# Nanobody substitutions against a Streptomyces HxlR-type protein

This site on a Streptomyces HTH hxlR-type domain-containing protein posed a mixed chemical problem. Its largely helical surface set two tryptophans beside acidic side chains and glycines, so a binder had to accommodate aromatic rings, negative charge and exposed backbone together.

Target sequence: MQRMADRPIAKVLDTLSRRWSIPVIYAVAEGRCRFNDLHRHLEGINHKVLIETVYRLQRDGYLDGPLTAPGGRGRTEAPPYALTGLGWQLWGLIEDIDKWSKEREQYLVRAPAEFDRLAR

Starting nanobody (VHH): QVQLVESGGGSVQPGESLRLSCQASGRISSMYLMAWYRQAPGKQRELVARINKRGNTAYGDSAWGRFTISRDNTRNTVYLQMTSLNVEDTAVYYCNGIEVSKSDPYKADQYWGRGTQVTVSS

Predicted starting complex, target first:
């Protein structure tokens, strides 16, 4: 019997729940393709956390970059980060959730406020 | 294999409007993403607007409130309606498309047009 935690949806949700995964995906989708540009754009992220975030996204198959790109040796400029086909599809799902939540923001705020009021 | 050809660029005065068109040689209904980018002399290329397969749109900071992206799948064309243009909008505008492979989900093909010049000067 396959456990719910081993299902593909759980793996996707784990990626999306990490603090910087969505911001990095958005920044790369917008054309920010270099590590230093990402670091400047993503206010508040430290260097180590950005390294770990891009590494995890590459490992999970959403991002290509220096570890997976063909390239020369020595001091050759590292290839830019880019979303994979899977990364673009994940980006599309994130965009749909973002639009859905923005259009319904008043209801998403109202429900817990009303619940908390009644539970007092 | 898809070719993208931009048109509609030109010279205008501040406050005027332009409508850019991007004609695709293939069906844009198969494109996961269509976008407009721009590049001013000496600057990095930046996102202006994007529209995904479902019609969801997003805009770069420089375009907010002034530009509108749309697509017409029957004409295989993507549009950028630009209003309230200013000198800072002077750039080459590029059409971009992303096609995701059905047979290999790790593959995406990216297509770029050659660009169309927009010049805003008094």
């Amino acid at each position: 019997m396959q456990r719910m935690a081993d299902r593909p949806i759980a793996k996707v949700l784990d990626t999306l729940s990490r603090r910087w995964s969505i911001p990095v995906i958005y920044a790369v989708a917008e054309g920010r393709c270099r590590f230093n540009d990402l670091h400047r754009h993503l206010e508040g992220i430290n260097h180590k956390v950005l390294i770990e975030t891009v590494y995890r996204l590459q490992r999970d198959g959403y991002l290509d970059g220096p570890l997976t790109a063909p390239g020369g040796r020595g001091r050759t400029e590292a290839p830019p980060y880019a979303l994979t086909g899977l990364g673009w599809q994940l980006w599309g799902l994130i965009e749909d959730i973002d639009k859905w939540s923005k259009e319904r923001e008043q209801y998403l705020v109202r429900a817990p406020a009303e619940f908390d009021r009644l539970a007092r | 294999q898809v070719q993208l050809v931009e048109s509609g660029g030109g010279s205008v005065q501040p406050g005027e409007s332009l409508r850019l068109s991007c004609q695709a040689s293939g069906r844009i209904s198969s494109m996961y993403l269509m976008a407009w980018y721009r590049q001013a002399p000496g600057k990095q290329r930046e996102l202006v607007a994007r529209i995904n397969k479902r019609g969801n749109t997003a805009y770069g900071d420089s375009a907010w409130g002034r530009f509108t992206i749309s697509r017409d799948n029957t004409r295989n064309t993507v549009y950028l309606q630009m209003t309230s243009l200013n000198v800072e909008d002077t750039a080459v505008y590029y059409c971009n498309g992303i096609e995701v492979s059905k047979s290999d989900p790790y593959k995406a093909d990216q297509y770029w047009g050659r660009g169309t010049q927009v010049t805003v000067s008094s």

Residues were numbered sequentially along each chain, not by an antibody scheme. All structures and outcomes here were computed predictions, and none was tested experimentally. Each step was compared with the parent sequence, meaning the best design up to that point.

Step 1. With Y32F, the binder was predicted to rank above the parent sequence. In CDR1, phenylalanine kept the packing against target W88, Q89 and W91, but gave up the G92 contact and the hydrogen bonds to the W88 and Q89 backbone. Burying the hydroxyl may have cost more than those bonds repaid. Binder Y37 and Q44 also gained contacts with target E30 and R32, respectively. Y32F was carried forward.

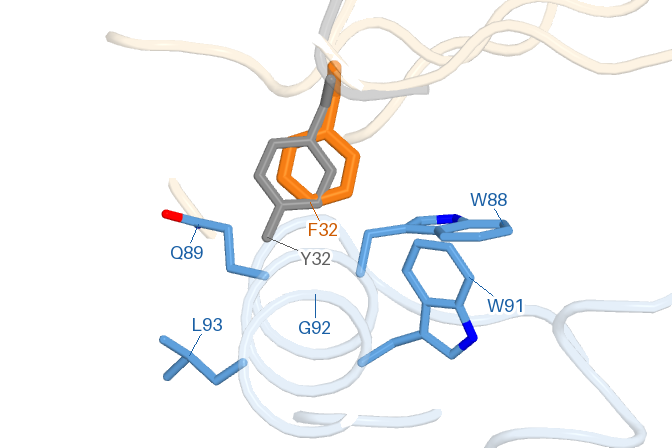
Y32F beside target W88, Q89, W91 and G92, with the old side chain gray, the new one orange and target residues blue. Each close-up shows one of several predicted models, with close polar atoms joined by dashes; the text follows the consensus of the predictions, so the two can differ.

Step 2. R50E+Y106F+A108G greatly lowered predicted affinity relative to the parent sequence. Binder R50 in CDR2 had rested on target W91, while in CDR3, Y106 had covered target G61 and L86 and A108 had only grazed the surface. The variant could not be placed reliably and was dropped. Glutamate may have been repelled by target E30 and E95, the salt-bridge partners of R50 in the starting design, but no substitution was isolated.

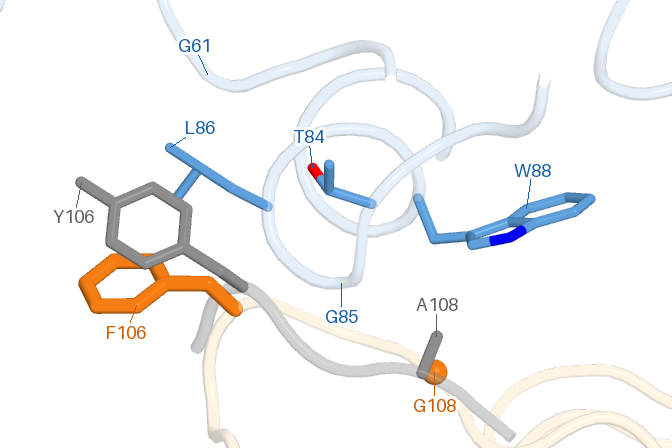
Y106F and A108G, laid onto the parent's pose, near target G61, T84, G85, L86 and W88.

Step 3. N52T+A58R+I98V seemed to leave computed affinity higher. Two CDR2 positions without steady contacts acquired them: T52 met target W91, and R58 formed a salt bridge with target E95. In CDR3, the smaller V98 still reached target W88. The added packing and charge pairing plausibly outweighed hydrogen bonds lost from binder Y37 and Q44. All three substitutions were kept.

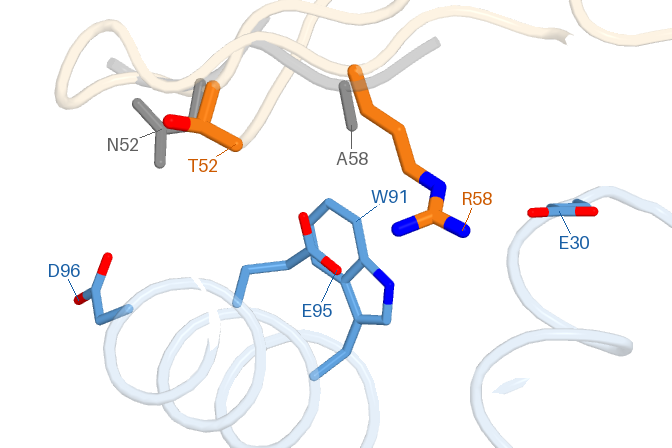
A58R and N52T with target E30, W91, E95 and D96.

Step 4. The P105I variant, modelled with the target, was seemingly no different as a binder. This CDR3 position retained its backbone hydrogen bond to target L86, and isoleucine added side-chain packing against the same leucine. The extra contact brought no evident benefit, so the parent sequence stood.

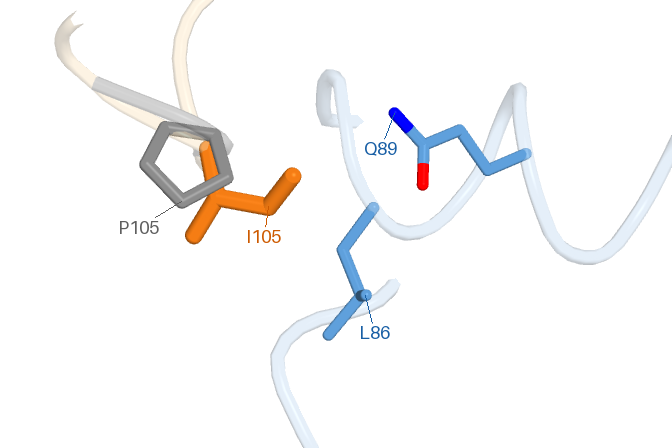
P105I next to target L86 and Q89.

Step 5. L33M+V98K+P105R worsened predicted binding sharply. Binder L33 in CDR1 had lain against target W88 and W91, V98 against target W88, and P105 had bonded to the target L86 backbone. No dependable complex emerged, and the set was discarded. Putting a charged lysine into a nonpolar contact was one possible cause, inseparable from the other two substitutions.

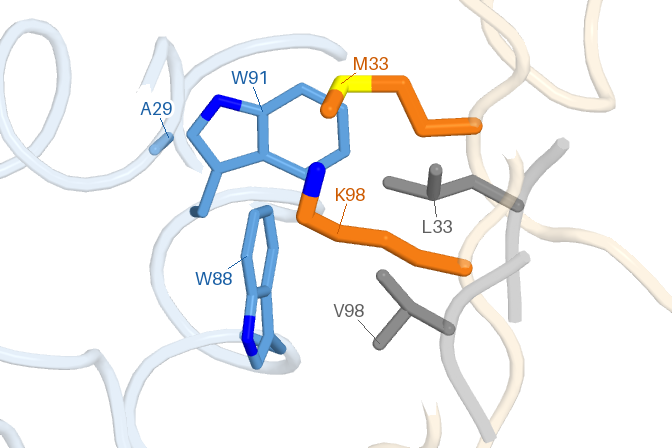
L33M and V98K with target A29, W88 and W91.

Step 6. With T52S+V100T+Y106N, the modelled interaction suffered badly. Binder T52 had contacted target W91, V100 in CDR3 had contacted target G85 and Q89, and Y106 had covered target L86. Each replacement offered less nonpolar surface, which may have loosened several contacts at once, although the variant's binding geometry was too uncertain to show this. None was retained.

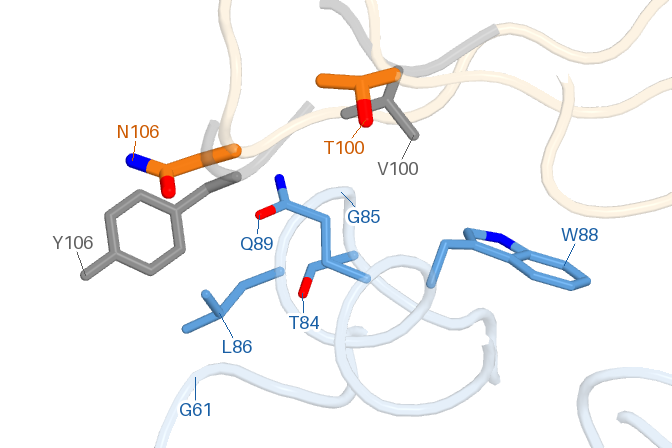
Y106N and V100T among target G61, G85, L86, W88 and Q89.

Step 7. With Y106D+Q110M, the binder was predicted to rank below the parent sequence. Aspartate preserved the backbone hydrogen bond to target G85 but lost the ring's packing against target L86. Binder position 110, also in CDR3, only brushed target W88 before and after. The missing ring therefore seemed the likelier cause, and the pair was dropped.

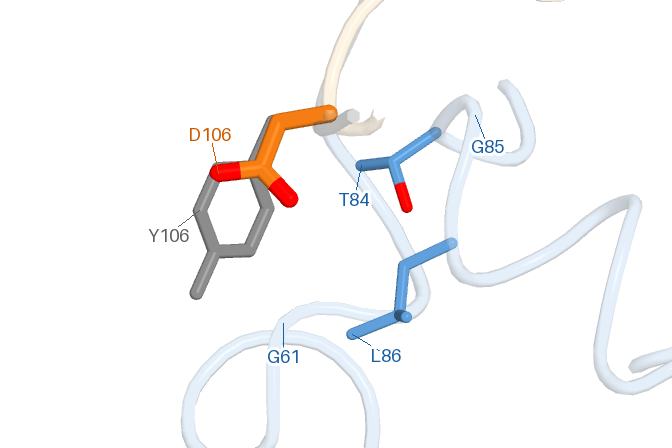
Y106D beside target G61, T84, G85 and L86.

Step 8. T52D+K107D lowered expected affinity relative to the parent sequence. Binder position 52 lost its hold on target W91, and nearby N56 lost its hydrogen bond to target D96. CDR3 position 107 stayed at the fringe of target G85. Extra negative charge probably suited this acidic surface poorly, and neither substitution was kept.

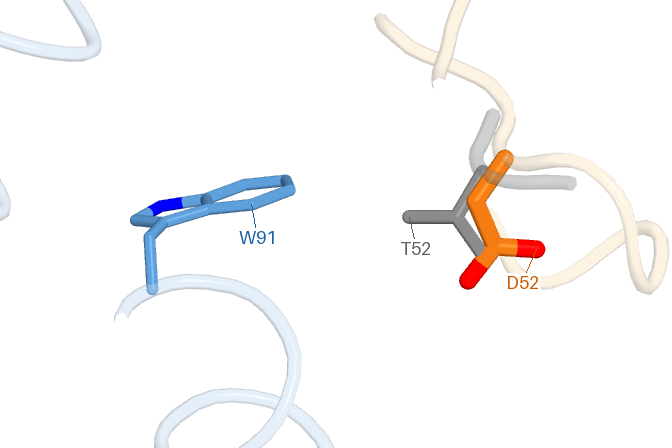
T52D and target W91.

Step 9. V100I appeared to leave predicted affinity about where it had been. Isoleucine met the same target residues as valine, G85 and Q89, so its extra carbon found no new partner. Framework Y37 regained a hydrogen bond to the target A29 backbone, but the parent sequence remained unchanged.

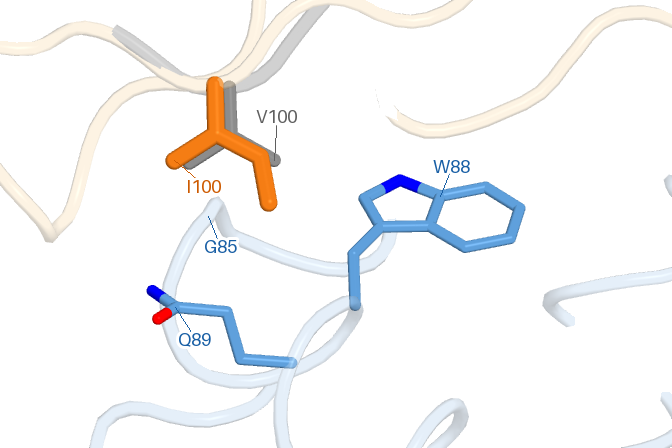
V100I with target G85, W88 and Q89.

Step 10. The A108L variant, modelled in the complex, was seemingly a far weaker binder. Alanine had skimmed target L83, T84, G85 and W88, whereas leucine pressed against G85 and W88. The contacts alone did not explain the loss, although a bulky side chain may have crowded CDR3 in a tight space. Alanine was retained.

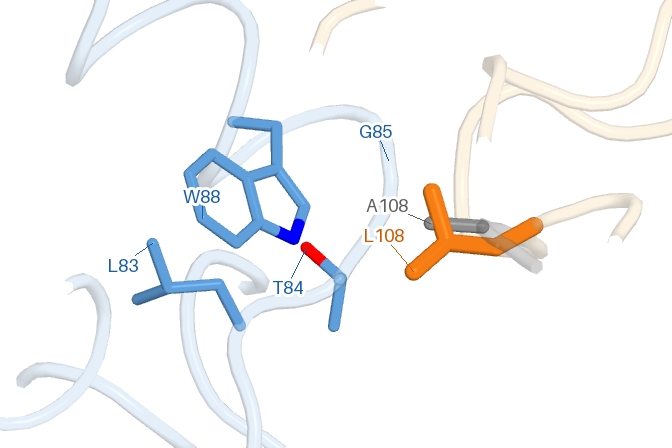
A108L near target L83, T84, G85 and W88.

Step 11. L33S+D104N+P105I improved predicted binding. Serine surrendered most of leucine's contact with target W88 and W91, while binder R50 gained packing against target W88 and binder Y37 bonded to the backbone of target A29 and E30. The smaller residue perhaps let its neighbours settle closer. In CDR3, position 104 made no steady contact in either form, and I105 again reached target L86. P105I alone had been neutral, suggesting that the gain needed at least one of its companions. All three were carried forward.

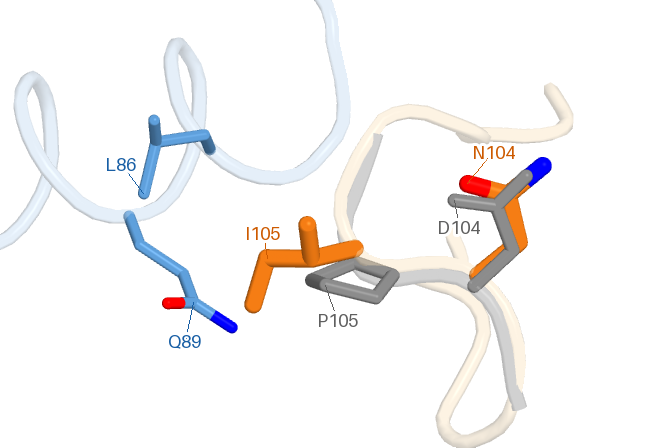
P105I and D104N with target L86 and Q89.

Step 12. With T57V+V98D, the computed interaction suffered heavily. Binder D98 still lay against target W88, while CDR2 position 57 lost its faint contact with target E95 and binder Y106 lost its backbone bond to target G85. Stripping water from a carboxylate beside tryptophan was a plausible penalty, echoing the lysine in step 5. The pair was rejected.

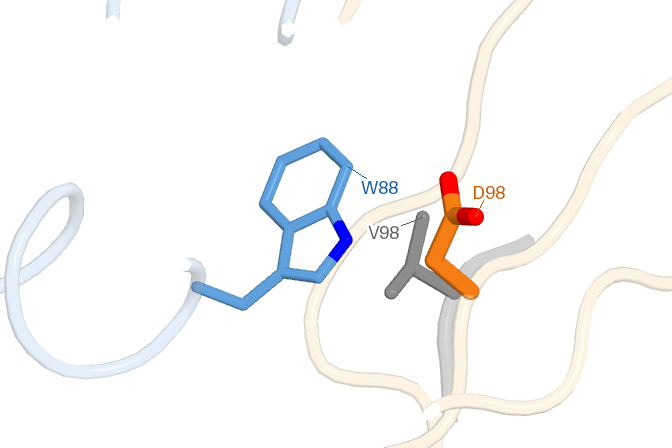
V98D beside target W88.

Step 13. With S33I+I105T, the binder was predicted to rank far below the parent sequence. I33 restored packing against target W88 and W91, yet binder F32 lost target W91 and binder Y37 lost target E30. T105 made backbone bonds to target G85 and L86 but no longer packed against the leucine. Crowding at position 33, reduced nonpolar contact at 105, or both could have been responsible. Neither was adopted.

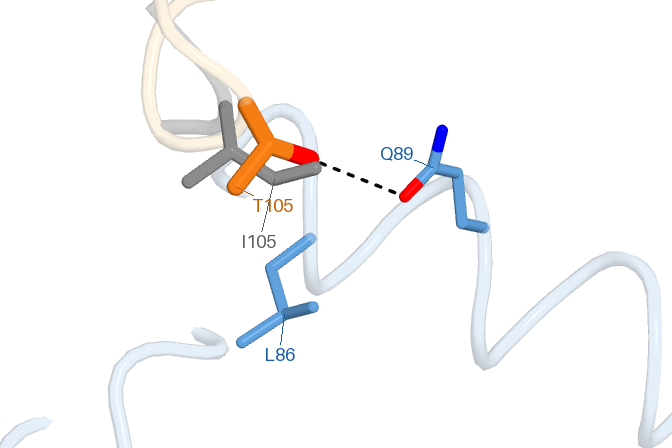
I105T next to target L86 and Q89.

Step 14. T57I+V100I raised predicted affinity relative to the parent sequence. In this background V100 had reached only target G85, whereas I100 spanned G85, W88 and Q89. Binder position 57 remained marginal to target E95, although its neighbour N56 gained packing there. Since V100I had been neutral in step 9, the benefit may have depended on T57I or on the substitutions adopted in between. Both were carried forward.

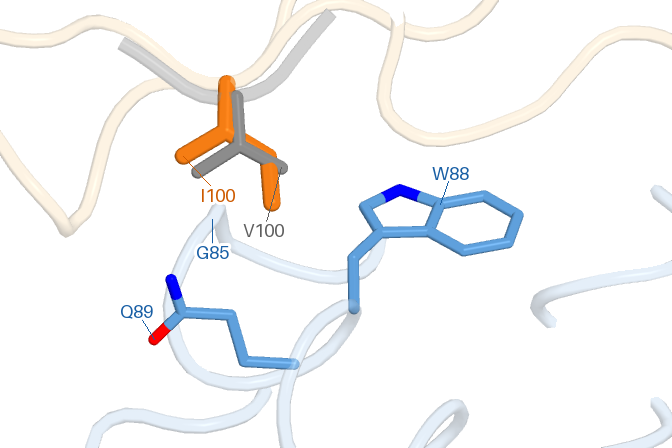
V100I alongside target G85, W88 and Q89.

Step 15. F32R+R58L seemed to leave computed affinity much lower. Binder R32 kept contact with target W88 and Q89 but not W91. Binder L58 touched target W91 and E95, at the expense of the E95 salt bridge and of arginine's hydrogen bond and packing with target Y26. Placing charge on the aromatic patch while removing it from the acidic one probably mismatched both, and the pair was discarded.

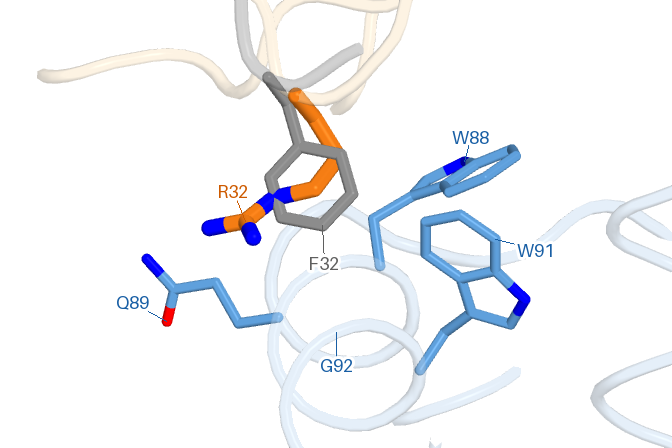
F32R with target W88, Q89, W91 and G92.

Step 16. The Y106F variant was modelled as binding about as well as the parent sequence. Either ring lay against target G61, T84 and L86, suggesting that the hydroxyl was dispensable. This also pointed toward R50E or A108G as the problem in step 2, although the background differed. Tyrosine stayed.

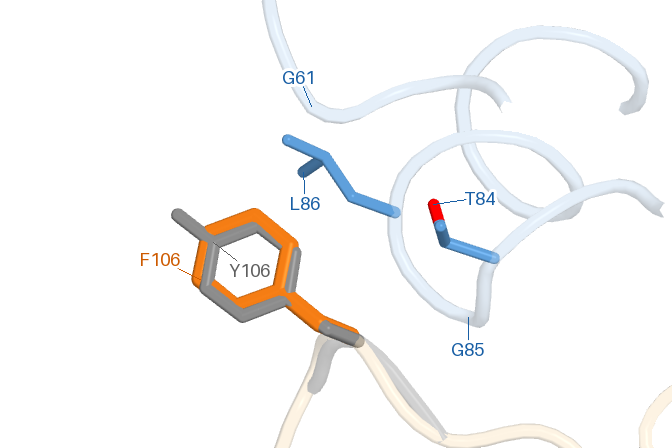
Y106F beside target G61, T84, G85 and L86.

The best design came from step 14 and carried Y32F+L33S+N52T+T57I+A58R+I98V+V100I+D104N+P105I. It was predicted to bind far better than the starting nanobody, with moderate confidence in the modelled interface.

Final sequence: QVQLVESGGGSVQPGESLRLSCQASGRISSMFSMAWYRQAPGKQRELVARITKRGNIRYGDSAWGRFTISRDNTRNTVYLQMTSLNVEDTAVYYCNGVEISKSNIYKADQYWGRGTQVTVSS

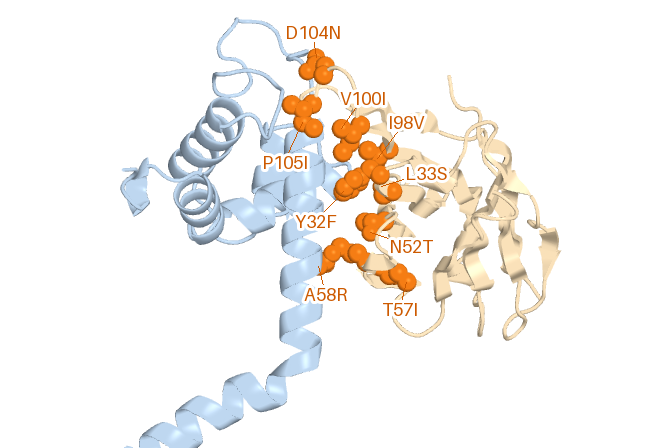
The whole final complex, with the target pale blue, the binder pale orange and side chains that differ from the start as orange spheres.

The predictions favored largely nonpolar cover for target W88 and W91: phenylalanine at binder position 32, threonine at 52 and aliphatic residues at 98 and 100, joined by the long side chain of R50. Beside that patch they favored positive or hydrogen-bonding groups, with binder R58 facing target E95 and Y26, binder R54 and N56 facing target D96, and framework Y37 and L47 meeting target E30. Around target G85 and L86, the favored CDR3 combined backbone hydrogen bonds from I105 with an aromatic ring at 106.

The predictions disfavored leucine in place of the small alanine at binder position 108. On the less direct evidence of combined substitutions, they also argued against charge at 32 or 98, acidic residues at 50, 52 or 106, isoleucine at 33, and removal of the arginine at 58.